# Editing a minibinder against an ADF-H domain

The starting design is a helical minibinder of 72 residues that rests its first and third helices against an ADF-H domain-containing protein from red algae (Rhodophyta). All structures and binding effects described here are computed, and none has been measured.

Target sequence: MASGIAIADKCVEAYKALSKREYGSIILKINDDMSEVGVDKCMPPSAGDLETEWKNLVSGLPENGCRYIISDFSWKETPTVTKSKIIMILWSAEYAPVRHRTVYAASKESVATKMAVQKSIQAVELEDIAYLAIKRDVTK

Starting binder: NFRELYYNILKNLYKDIDKKDKELIKIAQELMRRLEKLIENDDEDEEEEEEEEEVLEPLFKFIIRIDKRKSQ

In silico complex, binder last:
């Protein structure tokens, strides 16, 4: 289901880098004139404590805005085994302008399809995107 | 002009609705009517922005409702 908003080539390039593990997460943003989805930030692969690094990523999200997060989300299956899954999160802060929330929600399917991401989650507050909440969701 | 963007979003959603789902069709048709009215009335004063938000809130909820049915 497409909103008609274009997805910039940079997003596809960033996703390719993510799939090669050159990034651990990428953050996408719809531009101000709502014509295009672009890359906001790219985060390096995890090099330390997984939960702490996730908290740091989440702390940078806008309290009154929206973003797409595509992450090679990682967790320890056992103390010695780390697994990961590429997921997409729509961060749609409750107090974001309704026009932003509407446009991001409408474009979500197109972004997920373009990036070939099958698992998507919508988050409206920090508890929805807490590390353990996401881990529980992806390990079901 | 973002009002046409919102209308195009709704048009694309409408194409994917099961045409036998009378409730969703009614909701979509009413939202289309309200957005068409906003497009014809393109005043940019503060009252017009409030009218836009009054249509966008139910449009947002409609998008979420459609998305939930696909995520099952």
């Amino acid at each position: 289901m497409a909103s008609g908003i274009a997805i910039a080539d940079k997003c596809v390039e960033a996703y390719k880098a993510l799939s090669k593990r050159e990034y651990g997460s990428i953050i996408l943003k719809i531009n101000d004139d709502m014509s295009e989805v672009g890359v906001d930030k790219c985060m390096p692969p995890s090099a330390g404590d997984l939960e702490t690094e996730w908290k740091n990523l989440v702390s940078g999200l806008p309290e009154n805005g929206c973003r797409y997060i595509i992450s090679d989300f990682s967790w320890k299956e056992t103390p010695t085994v780390t697994k990961s899954k590429i997921i997409m999160i729509l961060w749609s802060a409750e107090y974001a302008p309704v026009r932003h929330r509407t446009v991001y929600a409408a474009s979500k399917e197109s972004v997920a399809t373009k990036m070939a991401v099958q698992k998507s989650i919508q988050a409206v507050e920090l508890e929805d995107i807490a590390y353990l909440a996401i881990k529980r969701d992806v390990t079901k | 002009n973002f009002r046409e963007l919102y209308y195009n979003i709704l048009k694309n959603l409408y194409k994917d609705i099961d045409k036998k789902d009378k409730e969703l069709i009614k909701i979509a048709q009413e939202l289309m009517r309200r957005l068409e009215k906003l497009i014809e009335n393109d005043d940019e004063d503060e009252e017009e922005e409030e009218e836009e938000e009054e249509v966008l809130e139910p449009l947002f909820k409609f998008i979420i409702r459609i998305d939930k049915r696909k995520s099952q």

Binder helix 3 lays L56, L59, F60 and I63 along a helical stretch of the target that includes V98, R99, R101, T102, A105 and A106. Beside this nonpolar strip, binder E57 and D67 form salt bridges with target R101 and K108, respectively. On helix 1, binder F2, L5, I9, N12 and L13 cover the target's N-terminal segment and its loop at D33 and M34, while binder Y6 meets target R99 and V103.

Each design is made from, and compared with, the best one so far, called the template.

## Design 1: I63R

Summary for I63R: a large predicted setback. In the template, binder I63 sits on helix 3 against target T102, A105 and A106, small residues that suit a compact hydrocarbon partner. With arginine, the binder has no reliable placement on the target. A long, charged side chain is probably hard to accommodate on this close-fitting, mostly nonpolar patch. The edit is dropped.

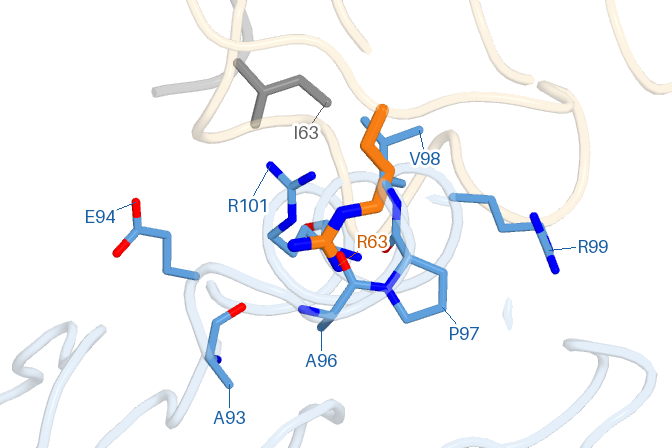
I63R laid onto the template's pose, with the old side chain in gray, the new one in orange and target residues, including V98, R99 and R101, in blue. Here and below, any dashes link polar atoms that lie close in one sampled model; only those that persist from model to model count as bonds in the text.

## Design 2: I63N

Adding I63N to the binder is expected to make binding much weaker. Asparagine is close to isoleucine in size, yet it too leaves the complex without a dependable model. Excess length therefore cannot explain both results. More plausibly, target T102, A105 and A106 need the nonpolar cover that isoleucine gives and an amide does not. The template keeps I63.

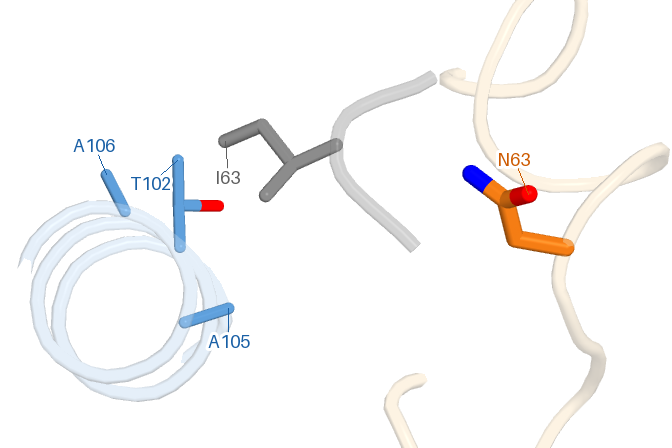
I63N superimposed on the template's pose, beside target T102, A105 and A106.

## Design 3: F60Y

Predicted outcome of F60Y: it stabilizes the complex with the target. Binder F60, on helix 3, lies against target R101, T102 and A105. Tyrosine preserves that packing and adds a hydrogen bond to Q122 on a target strand. Elsewhere, binder N12 gains a hydrogen bond to the backbone of target M1. The benefit plausibly comes from a hydroxyl that reaches a polar partner while the ring stays seated. This design becomes the template.

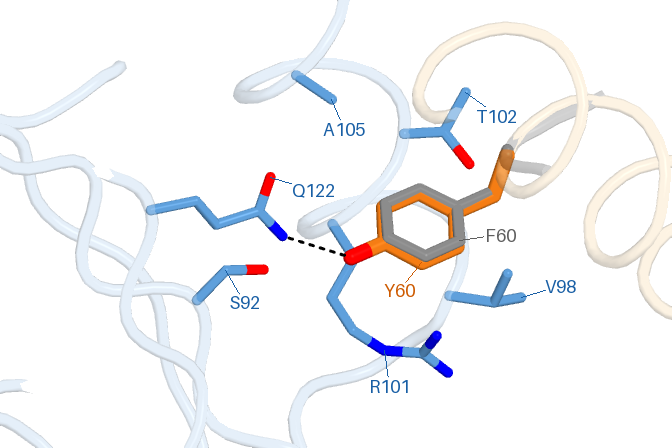
F60Y among target S92, V98, R101, T102, A105 and Q122.

## Design 4: I63Y

By prediction, I63Y likely makes the binder far looser than the template. Binder I63 now contacts target A105 and A106, and with tyrosine in its place no convincing arrangement emerges. Tyrosine offers ample nonpolar surface, but its ring may be too bulky where the helices approach each other. Taken with arginine and asparagine, this suggests a need for both modest size and nonpolar character. I63 stays.

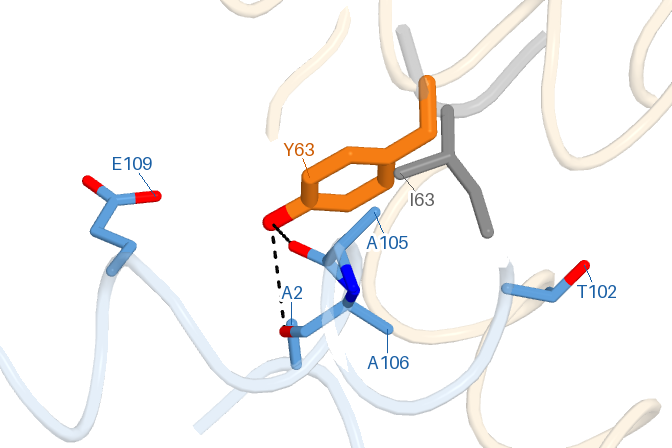
I63Y with target A2, T102, A105, A106 and E109.

## Design 5: L59N

L59N is likely a major setback for predicted binding. Binder L59 belongs to the nonpolar strip of helix 3 and leans on target T102. The asparagine variant cannot be positioned with confidence. Threonine has a methyl group as well as a hydroxyl, and losing leucine's cover over it may be costly. Asparagine is also a poorer helix former. The edit is set aside.

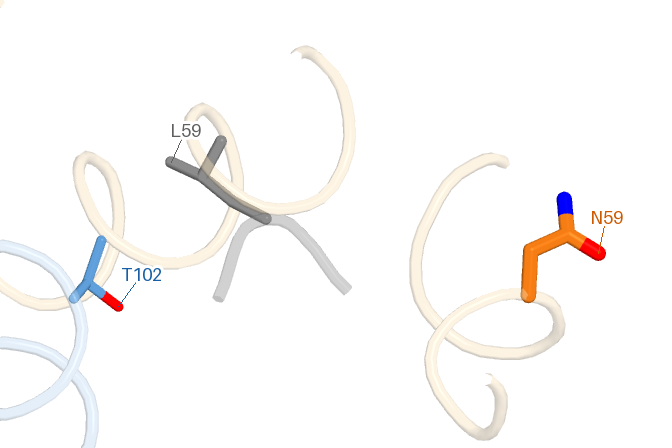
L59N overlaid on the template's pose, next to target T102.

## Design 6: L56K

Summary for L56K: a severe setback in the modelled binding. On helix 3, binder L56 nestles against target V98 and R99. Lysine leaves the binding geometry uncertain, so its own contacts are unknown. It presumably trades branched hydrocarbon packing for a positive charge close to that of target R99. The template retains L56.

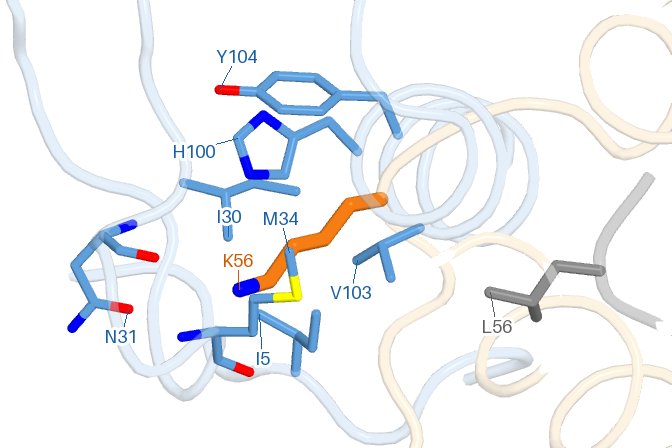
L56K laid onto the template's pose, with target residues including I5, M34, H100 and V103.

## Design 7: E53K

Adding E53K to the binder should leave predicted binding about the same. Binder E53, a turn before L56, rests on target V98, whereas lysine only grazes it. The glutamate has no salt bridge with the target to lose, which may explain why reversing the charge matters so little. The template is unchanged.

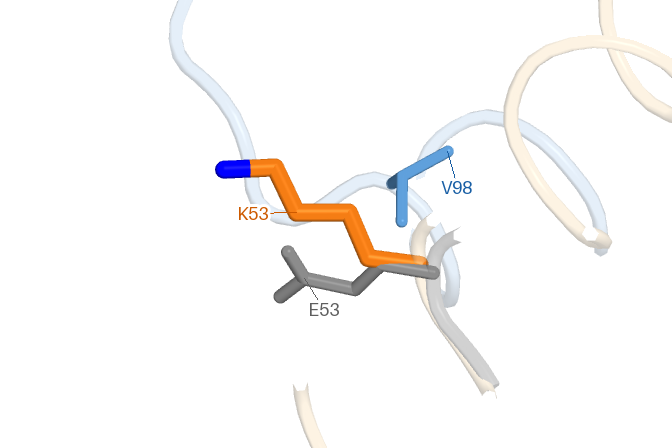
E53K beside target V98.

## Design 8: E57Q

Computed outcome of E57Q: the complex is about as stable as before. Binder E57, on helix 3, touches target V98 and pairs with the charge of target R101. Glutamine, similar in shape but neutral, keeps the packing and gives up the salt bridge. That bridge seems to contribute little, as is common for ion pairs that compete with water. The edit is not kept.

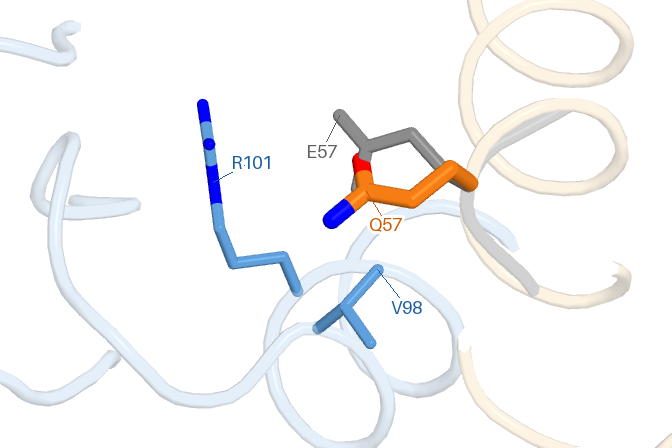
E57Q with target V98 and R101.

## Design 9: E57V

Relative to the template, E57V is expected to make the binder neither tighter nor looser. Valine loses the salt bridge to target R101 and most of the contact with target V98, while binder Y60 picks up a hydrogen bond to target R101. That bond may compensate, although the glutamine result already suggests that the charge is dispensable. The template continues with E57.

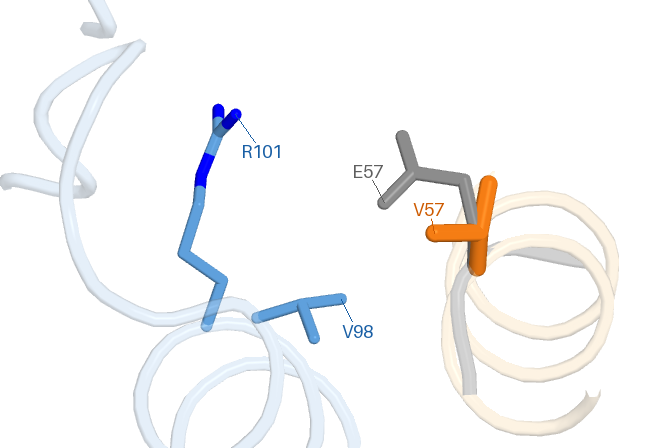
E57V near target V98 and R101.

## Design 10: I64V

I64V is likely a wash for computed binding. Binder I64, on helix 3, only brushes target A105 and Q122, and the shorter valine keeps just a faint contact with Q122. Although it neighbors the sensitive I63 of the binder, this position appears too peripheral for one carbon to matter. The edit is not carried forward.

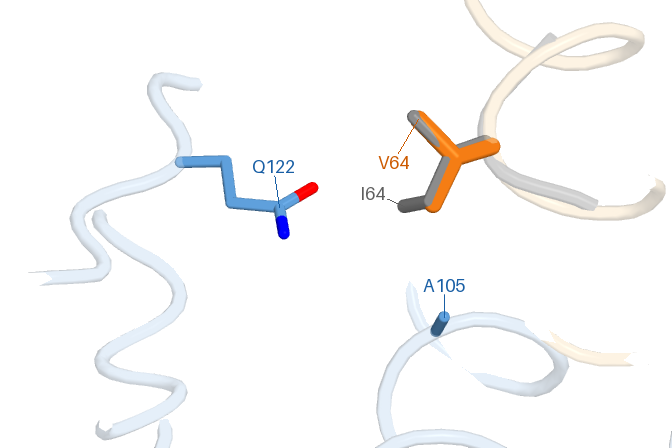
I64V alongside target A105 and Q122.

## Design 11: I9S

Summary for I9S: a predicted setback. On helix 1, binder I9 packs against target S3 and A106. Serine still touches A106 and hydrogen bonds to its backbone, but no longer reaches S3.

Other contacts shift too. Binder Y6 moves from target R99 to T102 and V103, and binder E52 gains a salt bridge with target R99. Binder L5 loses target M34, and binder N12 loses its bond to the backbone of target M1. The smaller residue seems to let helix 1 resettle, with new contacts that do not repay the lost ones. I9 stays.

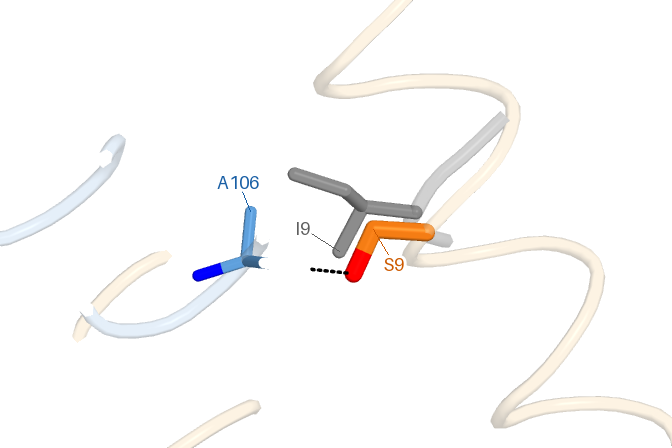
I9S at target A106, with the old binder laid onto the new pose.

## Design 12: L59Y

Adding L59Y to the binder is predicted to weaken binding greatly. Where binder L59 fits against target T102, tyrosine yields no trustworthy model of the complex. Since both a small polar residue and a large aromatic one fare badly, the position probably depends on leucine's aliphatic shape and intermediate size. The edit is discarded.

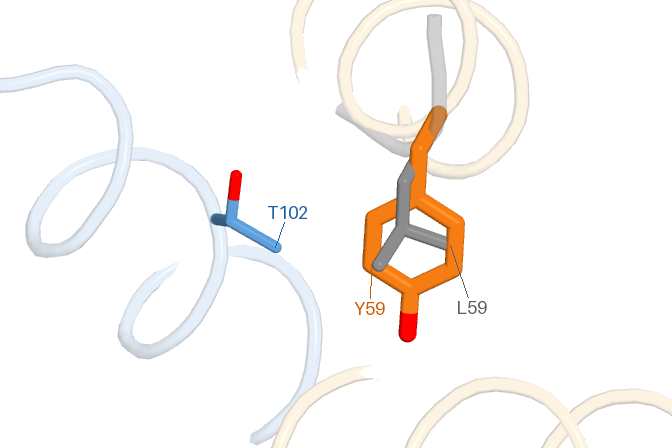
L59Y next to target T102.

## Design 13: K70R

Modelled outcome of K70R: the stability of the complex is essentially unchanged. Near the end of helix 3, binder K70 forms a salt bridge with target E109 in the template. Arginine keeps the bridge and adds some packing against the same glutamate. Either positive side chain apparently serves, and the template keeps lysine.

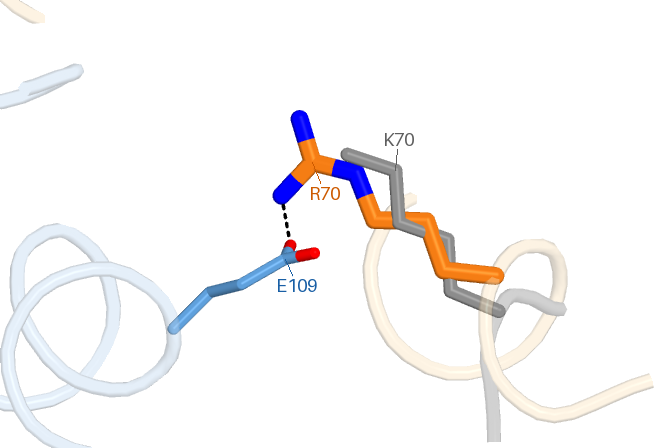
K70R with target E109.

## Design 14: L10A

In the predictions, L10A likely makes the binder tighter than the template. Neither leucine nor alanine at this helix 1 position has a lasting contact with the target, so the contacts do not explain the gain. Alanine favors helices and could alter how the binder's own helices settle together, but that is conjecture. This design becomes the template, carrying both F60Y and L10A.

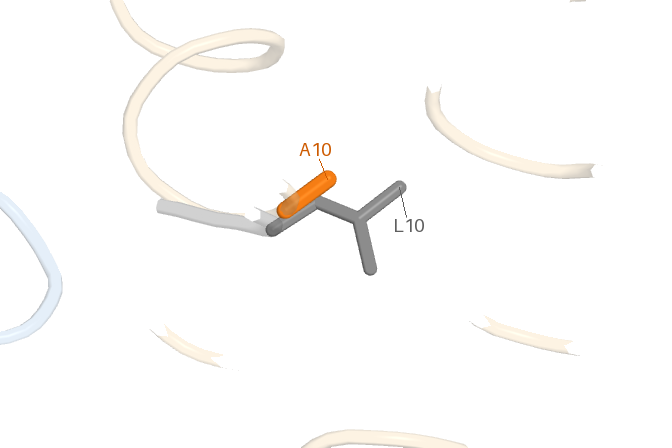
L10A, with no target residue near enough to be drawn.

## Design 15: F2H

F2H is expected to be a wash. At the start of helix 1, binder F2 lies over target loop residues D33 and M34. Histidine stays against M34 and replaces the packing on D33 with a hydrogen bond to its backbone. The smaller, more polar ring seems to make an even trade, and the template keeps F2.

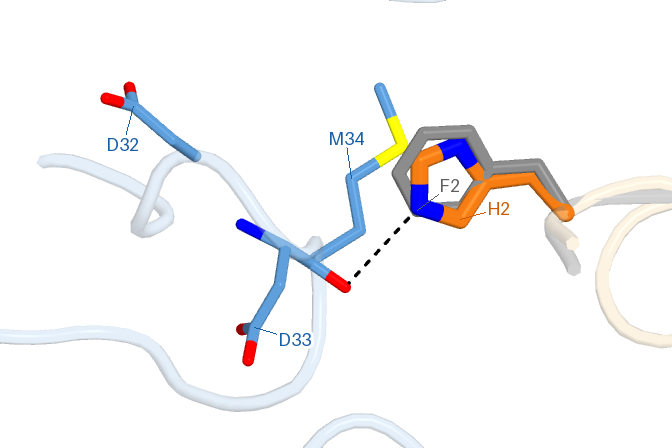
F2H beside target D32, D33 and M34.

## Design 16: N12W

Summary for N12W: a large computed setback. Binder N12, on helix 1, hydrogen bonds to the backbone of target M1 and A2 and also rests against A2. With tryptophan, the binder's place on the target becomes uncertain. The bulky indole probably cannot reproduce the small amide's bonding and may crowd the target's N-terminus. The edit is dropped.

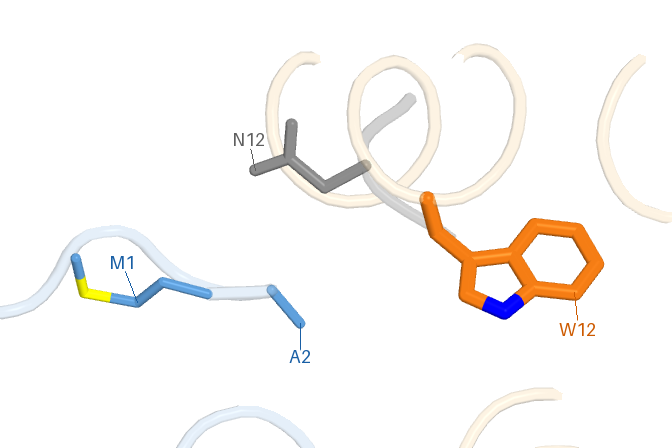
N12W superimposed on the template's pose, near target M1 and A2.

## Design 17: E50R

Adding E50R to the binder should make no real difference to modelled binding. Binder position 50 lies on helix 3, ahead of the contact strip, and neither glutamate nor arginine engages the target consistently. That separation likely explains why the charge reversal is tolerated. The template stays as it is.

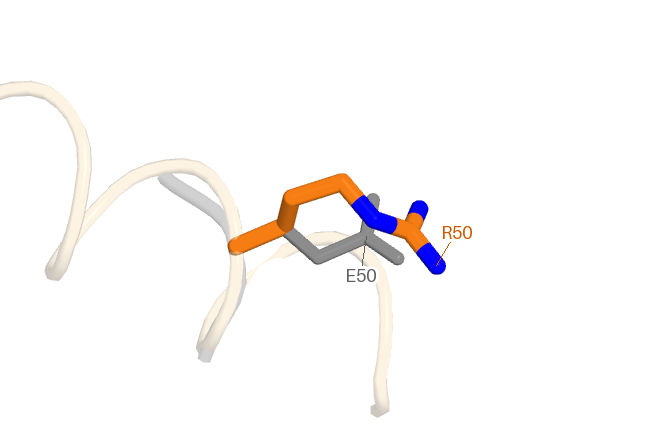
E50R, with no target residue within drawing range.

## Design 18: D67E

Predicted outcome of D67E: the complex is about equally stable. On helix 3 of the template, binder D67 only skims target A105 and K108, and the longer glutamate does the same. Meanwhile, binder L13 gains contact with target M1, and binder N12 loses its bond to the backbone of target M1 and its packing on target A2. These shifts may offset each other or simply be minor. The edit is not adopted.

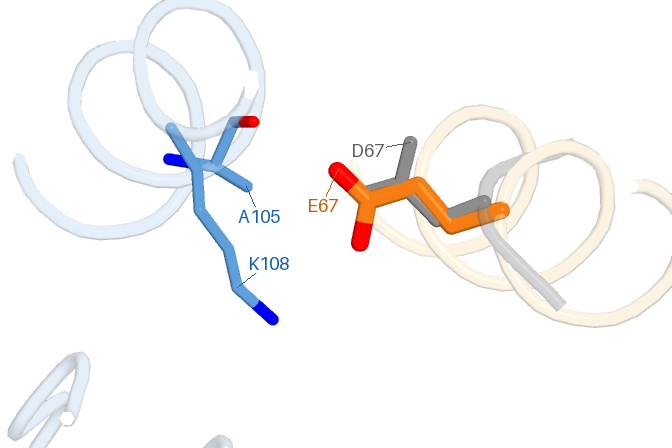
D67E with target A105 and K108.

## The design with F60Y and L10A

Design 14 is the best overall. It carries F60Y and L10A, is predicted to bind far better than the starting design, and has a confidently modelled interface.

Final binder: NFRELYYNIAKNLYKDIDKKDKELIKIAQELMRRLEKLIENDDEDEEEEEEEEEVLEPLYKFIIRIDKRKSQ

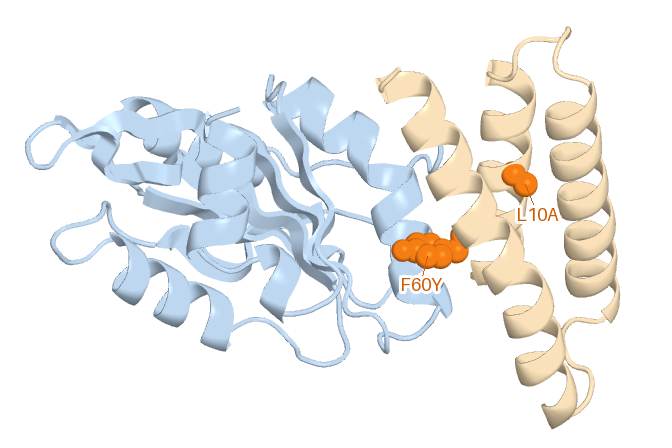
The whole final complex, with the target in pale blue, the binder in pale orange and the side chains changed by L10A and F60Y as orange spheres.

## What this target wants from a binder

The predictions favor a closely fitted nonpolar strip on binder helix 3, facing the target from V98 to A106. Medium-sized aliphatic side chains suit it: leucine at binder positions 56 and 59 and isoleucine at 63. At binder position 60, tyrosine is preferred to phenylalanine, apparently because it packs in the same place and also reaches target Q122.

On binder helix 1, they favor I9 against target S3 and A106, and the small amide of N12 against the target's N-terminal backbone. Alanine is preferred to leucine at binder position 10, for reasons the interface does not reveal. Binder positions 2, 50, 53, 57, 64, 67 and 70 tolerate the substitutions tried, with no predicted gain.

The changes to avoid in the binder are a positive charge at 56 or 63, a small polar residue at 9, 59 or 63, and a bulky aromatic ring at 12, 59 or 63. In these models, a new hydrogen bond is most promising when the packing around it is preserved.